# Mutations in a nanobody directed at a death-on-curing family toxin

The surface covered by the nanobody consisted of several helices and an adjoining stretch of strand and loop, rich in acidic residues but with basic and hydrophobic side chains alongside. It belonged to a death-on-curing family toxin from a type II toxin-antitoxin system of Alphaproteobacteria.

Target sequence: MGKRHYRVTWPDALRGHEEALRDGAASGILNENSVRSALARPYHGYHRFIHEKAAALVHGVATNHGFADGNKRTSLYLVELLLQRSGYELVEDDMAVADTIVAVAAGDIDYEALAQWFRERVVRAEGV

Starting nanobody: QVQLVESGGGMVQPGGSLRLSCAASGFLFRYRYMSWVRRAPGKGPEWVSVITSKGDKTSYADSVEGRFTISRDNAKNTLYLQMNSLKPEDTALYYCARAWFDDGKLFFLYWGQGTQVTVSS

A model of the two together, with the target as the first chain:
């Protein structure tokens, strides 16, 4: 608890979406309020630990369809930003990361399971 | 801050060779699948090659297989593309990117600025 967790912003989400557009994803915001709600979710009451905030962020962004395309990639961009700026790293191979986010978006992994998944893989960054 | 910086591009005659490098920082490079993507004049992005985090598996677009070799050095956080037997159709801006798999398809994150490769007589 001694270190503050970074608060992900609307400009961060737009930047994550812009990254997805570079590989041909369709641009657009279908529901700005859904995106803003997903960005706010990690910072409401019940997400004390970094792994809980990470899970709330990914679950919210990947499942609420706020962008026309690229919601999964945006969720990955944002969670890695959250972790990195909060002094943490996600230690897991990319095939497993991708499979997990795809499963979250498909409804196959709920918040509780995702929080445990992050708990096992998020570590404090070295060299600070 | 995530950074991917490509280098090694240039002008070369058909049949020539070039080696591209991509210096990575600001993320756990050794856990990420990495790719080369190119954008020819007036065209959208075209996937070139992908490599697993350990470098034990690679894959190539049909148009470059047998001529290009992707490799990585995780100790130096560097991705490479050895390009041999270059053709005019290989002329493009070459980007280093993190690979993302969704339903068997590749997508990309953390794009670099690109390095220009021009193959002409």
């Amino acid at each position: 608890m001694g270190k503050r967790h970074y608060r992900v912003t609307w400009p961060d989400a737009l930047r994550g979406h812009e990254e997805a557009l570079r590989d041909g994803a369709a641009s657009g915001i279908l529901n700005e309020n859904s995106v803003r709600s997903a960005l706010a979710r990690p910072y409401h009451g019940y997400h004390r630990f970094i792994h809980e905030k990470a899970a709330a962020l990914v679950h919210g962004v990947a499942t609420n369809h706020g962008f026309a395309d690229g919601n999964k990639r945006t969720s990955l961009y944002l969670v890695e930003l959250l972790l990195q700026r909060s002094g943490y790293e996600l230690v897991e191979d990319d095939m497993a990361v991708a499979d997990t986010i795809v499963a979250v978006a498909a409804g196959d992994i709920d918040y509780e399971a995702l929080a445990q998944w992050f708990r096992e893989r998020v570590v404090r960054a070295e060299g600070v | 801050q995530v950074q991917l910086v490509e280098s090694g591009g240039g002008m070369v005659q058909p049949g020539g060779s070039l080696r591209l490098s991509c210096a990575a920082s600001g993320f756990l490079f050794r856990y990420r699948y990495m790719s080369w993507v190119r954008r020819a004049p007036g065209k959208g992005p075209e996937w070139v090659s992908v490599i697993t985090s350990k470098g034990d598996k690679t894959s190539y677009a049909d148009s470059v297989e047998g001529r290009f070799t992707i490799s990585r050095d995780n100790a130096k956080n560097t991705l490479y593309l050895q390009m041999n037997s270059l053709k005019p159709e290989d002329t493009a801006l070459y980007y280093c990117a993190r690979a993302w798999f969704d339903d068997g398809k590749l997508f990309f994150l953390y794009w670099g600025q690109g390095t220009q490769v021009t193959v002409s007589s």

Residues were numbered sequentially along each chain, not by an antibody scheme. In the starting complex, the nanobody's R32 and R98 both formed salt bridges with target E80 and D94. Its Y31 and Y33 lay along the target's V91–M95 segment, while its W100 rested against target R73, L76, A98 and I101.

All structures and effects on binding were computed, not measured. Each variant was made from, and compared with, the best design so far, here called the working design.

## R32→K and F101→S

With R32→K in CDR1 and F101→S in CDR3, the modelled interface deteriorated severely. R32 had paired with target E80 and D94 and hydrogen-bonded to the backbone of L90 and E92, while F101 had touched target M95. The variant could not be placed reliably on the toxin, and neither mutation could be blamed alone.

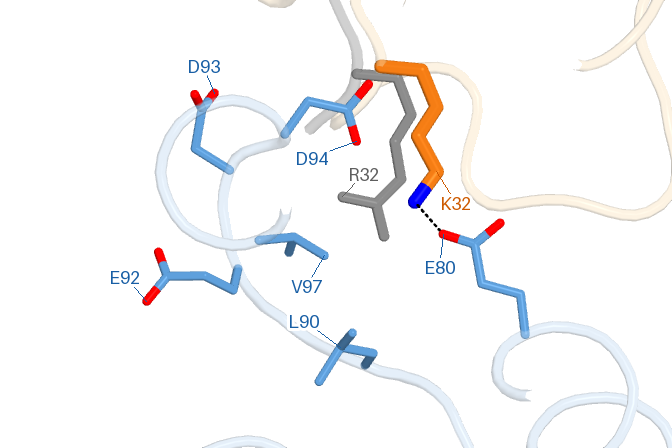
R32→K near target E80, L90, E92 and D94, with the old side chain in gray, the new in orange and target residues in blue. In every panel, a dashed line is a polar contact in that particular model; only those that persist from model to model count as bonds in the text.

## S53→W

The CDR2 mutation S53→W lowered predicted affinity. Tryptophan, like serine, hydrogen-bonded to target D93. Elsewhere, binder L28 lost target V91 while other contacts formed, so the contacts offered no clear explanation.

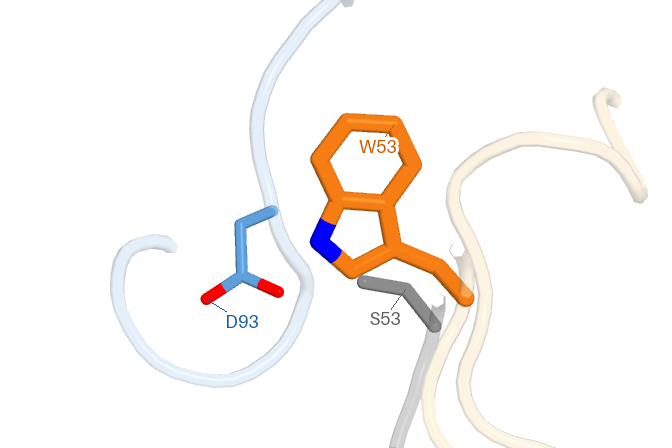
S53→W beside target D93.

## G26→I

After G26→I in CDR1, the modelled interface improved, and this variant became the working design. The glycine backbone had hydrogen-bonded to target Q84, whereas isoleucine had no lasting partner. Binder F27 now met target E80 and the W111 backbone bonded to target R22, although R32 lost its bond to target L90. The benefit was probably indirect, perhaps from restricting a flexible loop.

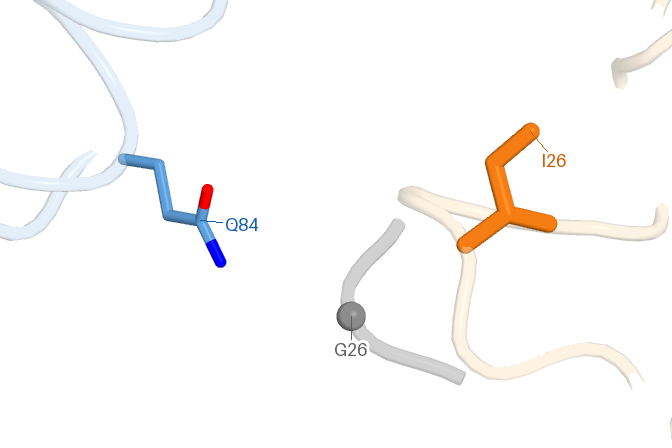
G26→I beside target Q84.

## L28→V and S53→I

Combining L28→V in CDR1 with S53→I gave much lower predicted affinity. The shorter valine kept target E89 but no longer reached V91, and isoleucine lay against target D93 without serine's hydrogen bond. Binder Y31 also lost contact with target E92 and D93. Either mutation may have loosened the fit along this loop.

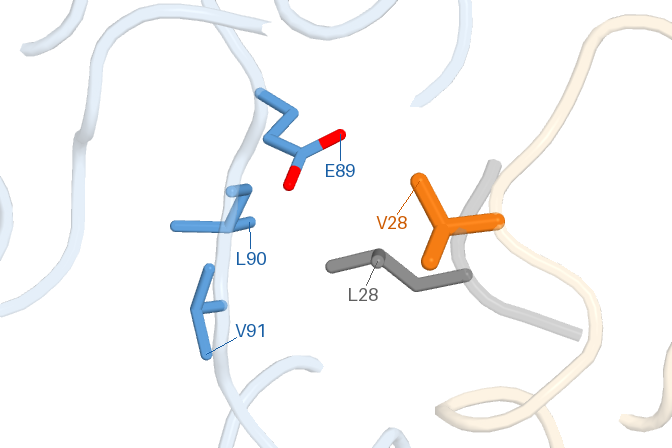
L28→V with target E89, L90 and V91.

## W100→Y

For W100→Y in CDR3, predicted affinity was lower. Tyrosine retained target R73, L76 and A98 but lost I101, and binder F27 parted from target E80. A smaller ring bearing a polar hydroxyl may have suited this partly hydrophobic patch less well.

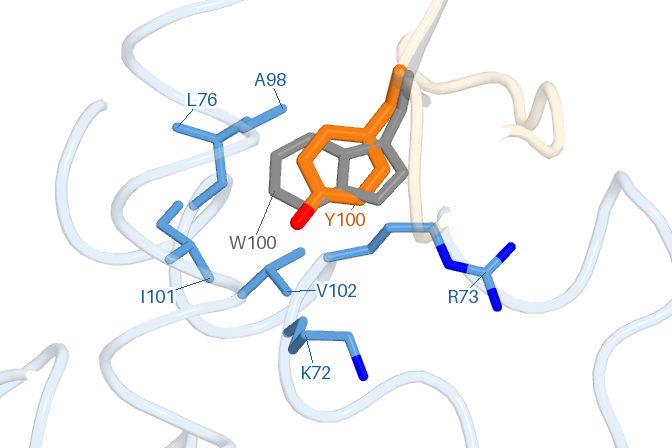
W100→Y among target R73, L76, A98 and I101.

## Y33→D

Y33→D in CDR1 left predicted affinity essentially unchanged and was not carried forward. The backbone hydrogen bond to target D94 survived, but ring contacts with D94 and M95 gave way to a negative charge close to D94. A new salt bridge between binder K54 and target D93 may have offset that repulsion.

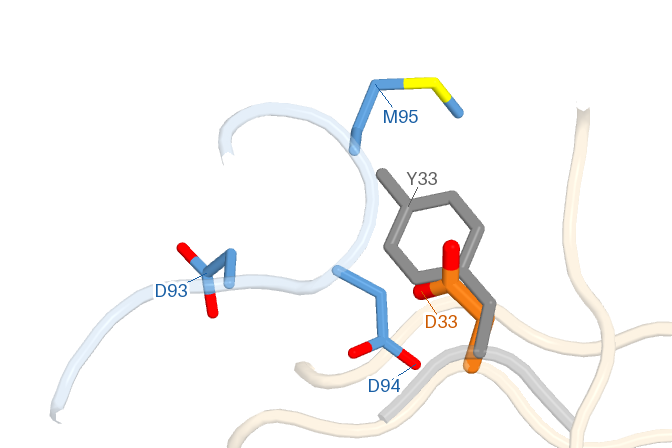
Y33→D beside target D93, D94 and M95.

## R98→N

The CDR3 mutation R98→N caused a large deterioration of the modelled interface. Arginine's salt bridges with target E80 and D94 were reduced to a hydrogen bond with D94. Short and neutral, asparagine presumably could neither span these carboxylates nor balance their charge.

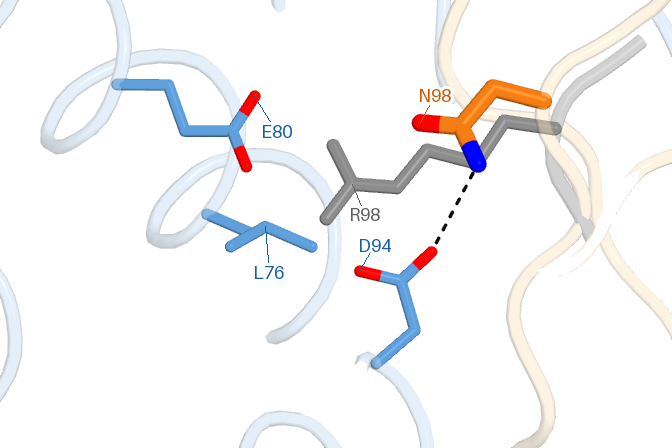
R98→N with target L76, E80 and D94.

## R32→H

When R32→H was made in CDR1, predicted affinity fell. Histidine still touched target D94, but the salt bridges to E80 and D94 and the hydrogen bond to the E92 backbone disappeared. Histidine is shorter than arginine and mostly uncharged at neutral pH, which probably made it a poorer partner for this acidic site.

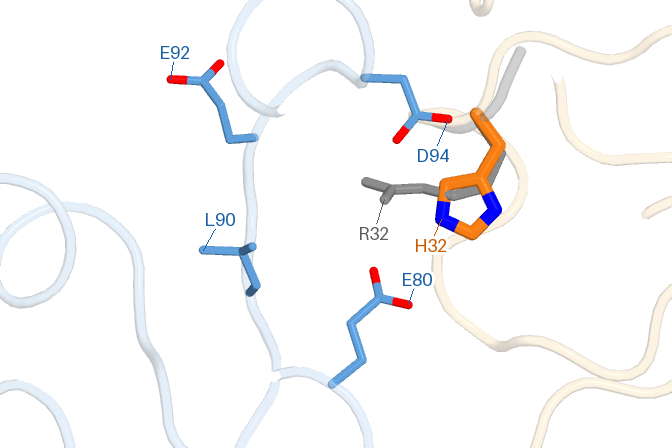
R32→H among target E80, L90, E92 and D94.

## L28→Y and R32→H

Pairing L28→Y with R32→H lowered predicted affinity sharply. Tyrosine stayed against target E89 and bonded to the Y88 backbone but gave up V91, while histidine again lacked the salt bridges. The decline exceeded that for R32→H alone, suggesting that tyrosine added a cost in this setting despite its new bond.

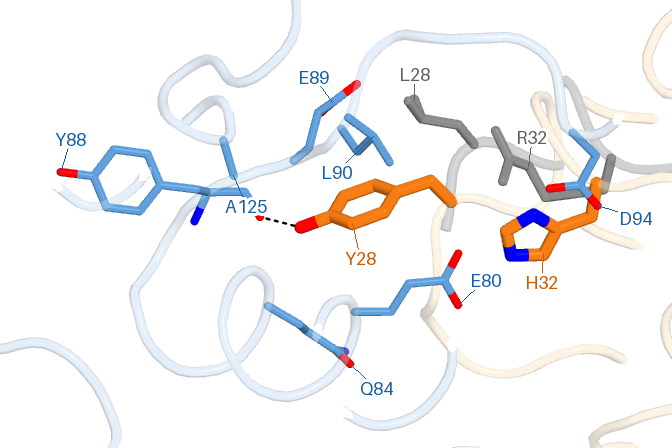
L28→Y and R32→H near target E80, Y88, E89 and D94.

## I26→G and Y31→H

With the reversion I26→G and the CDR1 mutation Y31→H, the modelled interface deteriorated greatly. Y31 had lain along target V91, E92 and D93, with a main-chain hydrogen bond to the D94 backbone. Histidine only grazed that segment, and the restored glycine merely brushed target Q84. Both mutations plausibly contributed, since one undid an earlier gain and the other removed a close fit to the loop.

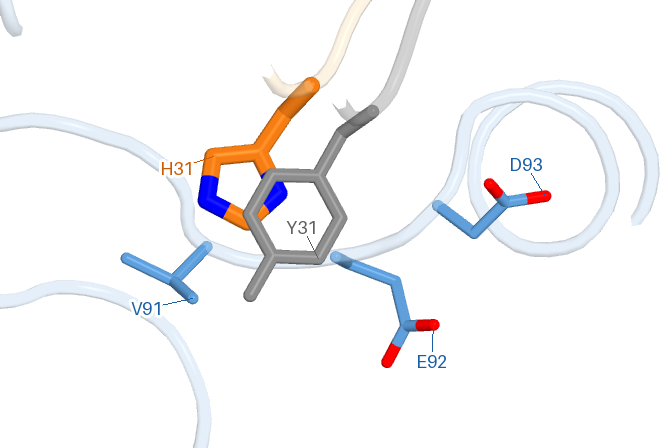
Y31→H along target V91, E92 and D93.

## R98→H and D102→Y

The CDR3 variant carrying R98→H and D102→Y had far lower predicted affinity. Histidine offered a hydrogen bond to target D94 in place of the salt bridges to E80 and D94. At position 102, a salt bridge to target K72 was exchanged for simple contact with K72 and V102. Lost charge pairing was a likely cause, though it could not be apportioned between the sites.

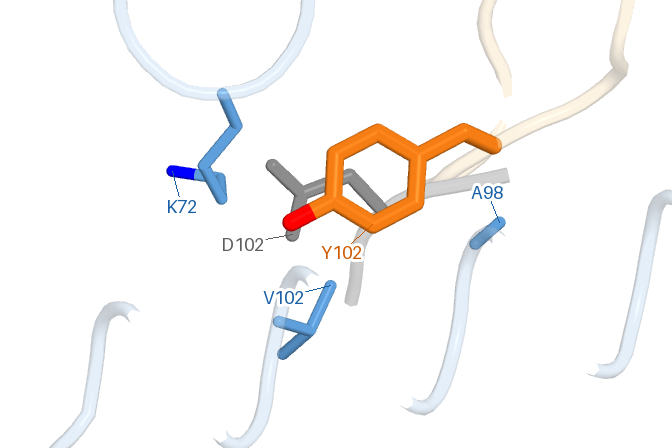
D102→Y beside target K72, A98 and V102.

## W100→L

W100→L lowered predicted affinity substantially. Leucine kept target L76 and touched D94, but lost R73, A98 and I101, and binder R32 no longer paired with target E80. Hydrophobicity alone seemed insufficient here, perhaps because covering the patch required a broad, flat ring.

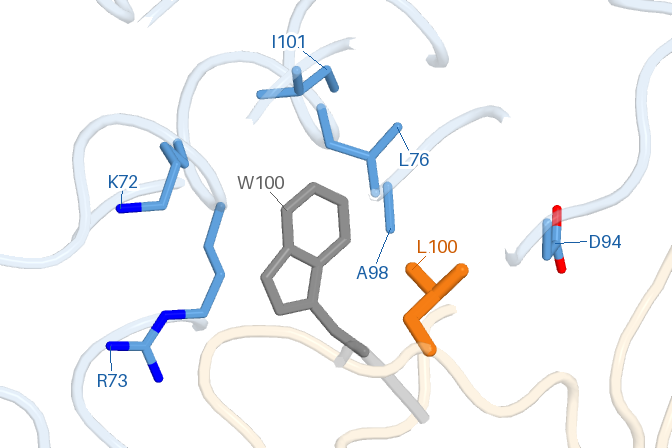
W100→L among target R73, L76, D94, A98 and I101.

## L28→S and W100→F

Together, L28→S and W100→F raised predicted affinity, and both entered the working design. Serine replaced leucine's nonpolar contacts with target E89 and V91 by a hydrogen bond to E89. Phenylalanine preserved all of tryptophan's partners and added target K72. Nearby, binder R30 gained a salt bridge to target E89 and R32 recovered its bond to the target's L90 backbone, although binder F27 and Y110 lost their contacts with target E80. A small polar residue beside E89 and a nonpolar ring against the helices were both plausible advantages, but neither mutation was tested alone.

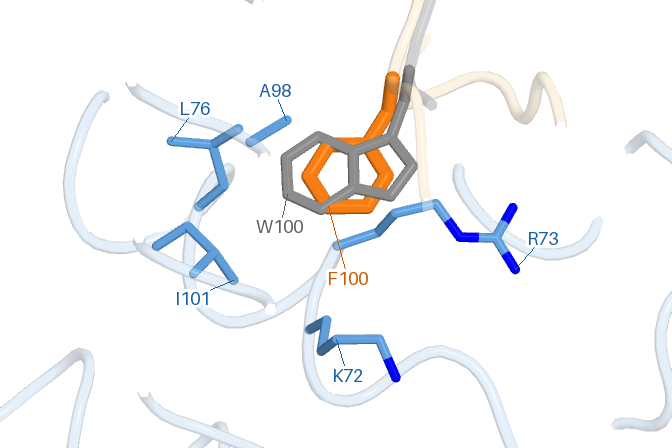
W100→F among target K72, R73, L76, A98 and I101.

## F101→S and F107→E

With F101→S and F107→E in CDR3, predicted affinity held about level, and the working design was kept. Serine lost the contact with target M95 and only skimmed A98 and V102. Glutamate remained against target R73, as phenylalanine had, and added a salt bridge to it. The effects may have cancelled, or both may have been small.

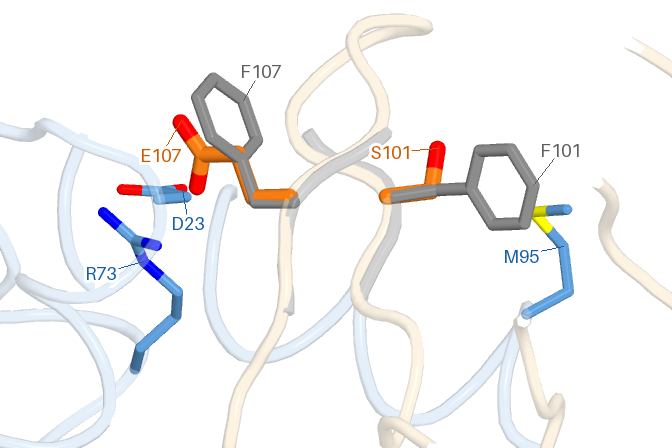
F107→E and F101→S with target D23, R73 and M95.

## Y31→K and Y33→G

Introducing Y31→K and Y33→G into CDR1 made the modelled interface deteriorate drastically. The tyrosines had covered target V91 through M95, each bonding to D94 through its backbone. No dependable binding arrangement emerged for the variant, so the loss of this aromatic cover remained only a plausible explanation.

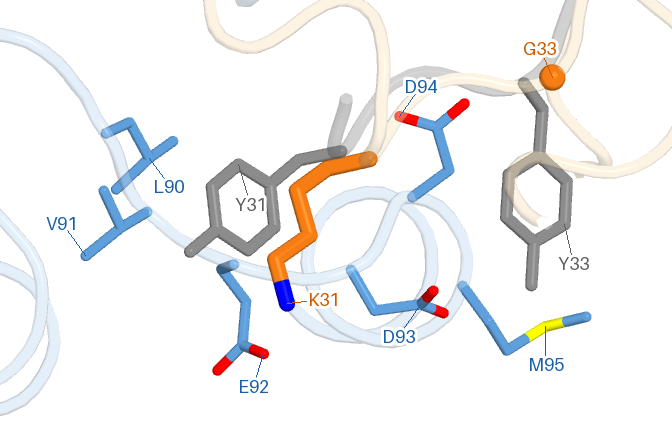
Y31→K and Y33→G along target L90 through M95.

## R98→Q

Following R98→Q, predicted affinity was much lower. Glutamine lacks the charge behind arginine's salt bridges to target E80 and D94, and the variant's position on the toxin was too uncertain to assign new contacts. As with asparagine and histidine, the result suggested a need for a long, positively charged side chain here.

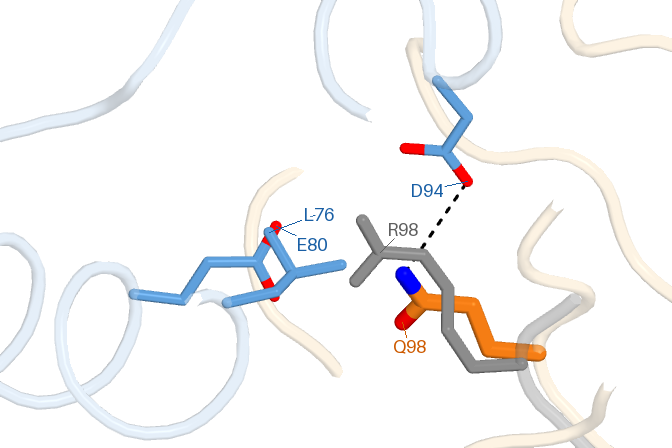
R98→Q with target L76, E80 and D94.

## The design carrying G26→I, L28→S and W100→F

The best design overall combined G26→I, L28→S and W100→F. Its interface was modelled with confidence, and its predicted affinity was far higher than that of the starting nanobody.

Final sequence: QVQLVESGGGMVQPGGSLRLSCAASIFSFRYRYMSWVRRAPGKGPEWVSVITSKGDKTSYADSVEGRFTISRDNAKNTLYLQMNSLKPEDTALYYCARAFFDDGKLFFLYWGQGTQVTVSS

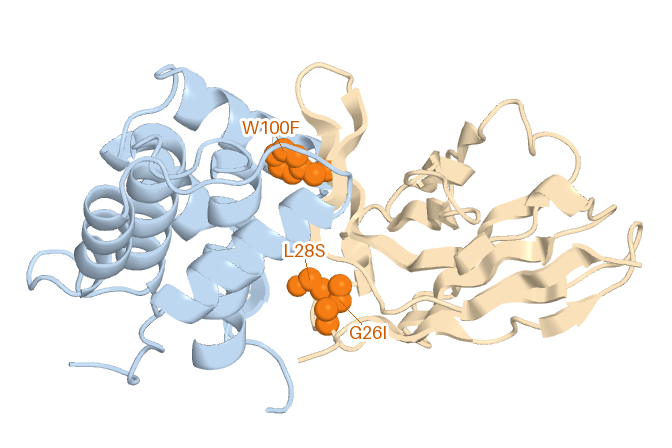
The final complex, with the target in pale blue, the binder in pale orange and the side chains from G26→I, L28→S and W100→F as orange spheres.

The predictions favored arginines at binder positions 32 and 98, facing target E80 and D94. Every variant that replaced either fared worse, including the single mutations R32→H, R98→N and R98→Q. They also favored an aromatic ring without a hydroxyl at position 100, covering target R73, L76, A98 and I101: phenylalanine or tryptophan rather than tyrosine or, especially, leucine. Tyrosine at position 31 appeared important along the target's V91–D94 loop, although it was only ever changed alongside another residue.

Around this core, the predictions preferred isoleucine to glycine at position 26, and serine at position 53 beside target D93. Serine at position 28, next to target E89, was favored in combination with F100. Positions 33, 101 and 107 tolerated some substitution without gain. The changes to avoid, on these predictions, were removing positive charge from opposite the acidic site, giving up the ring at position 100, replacing Y31 and adding bulk at position 53.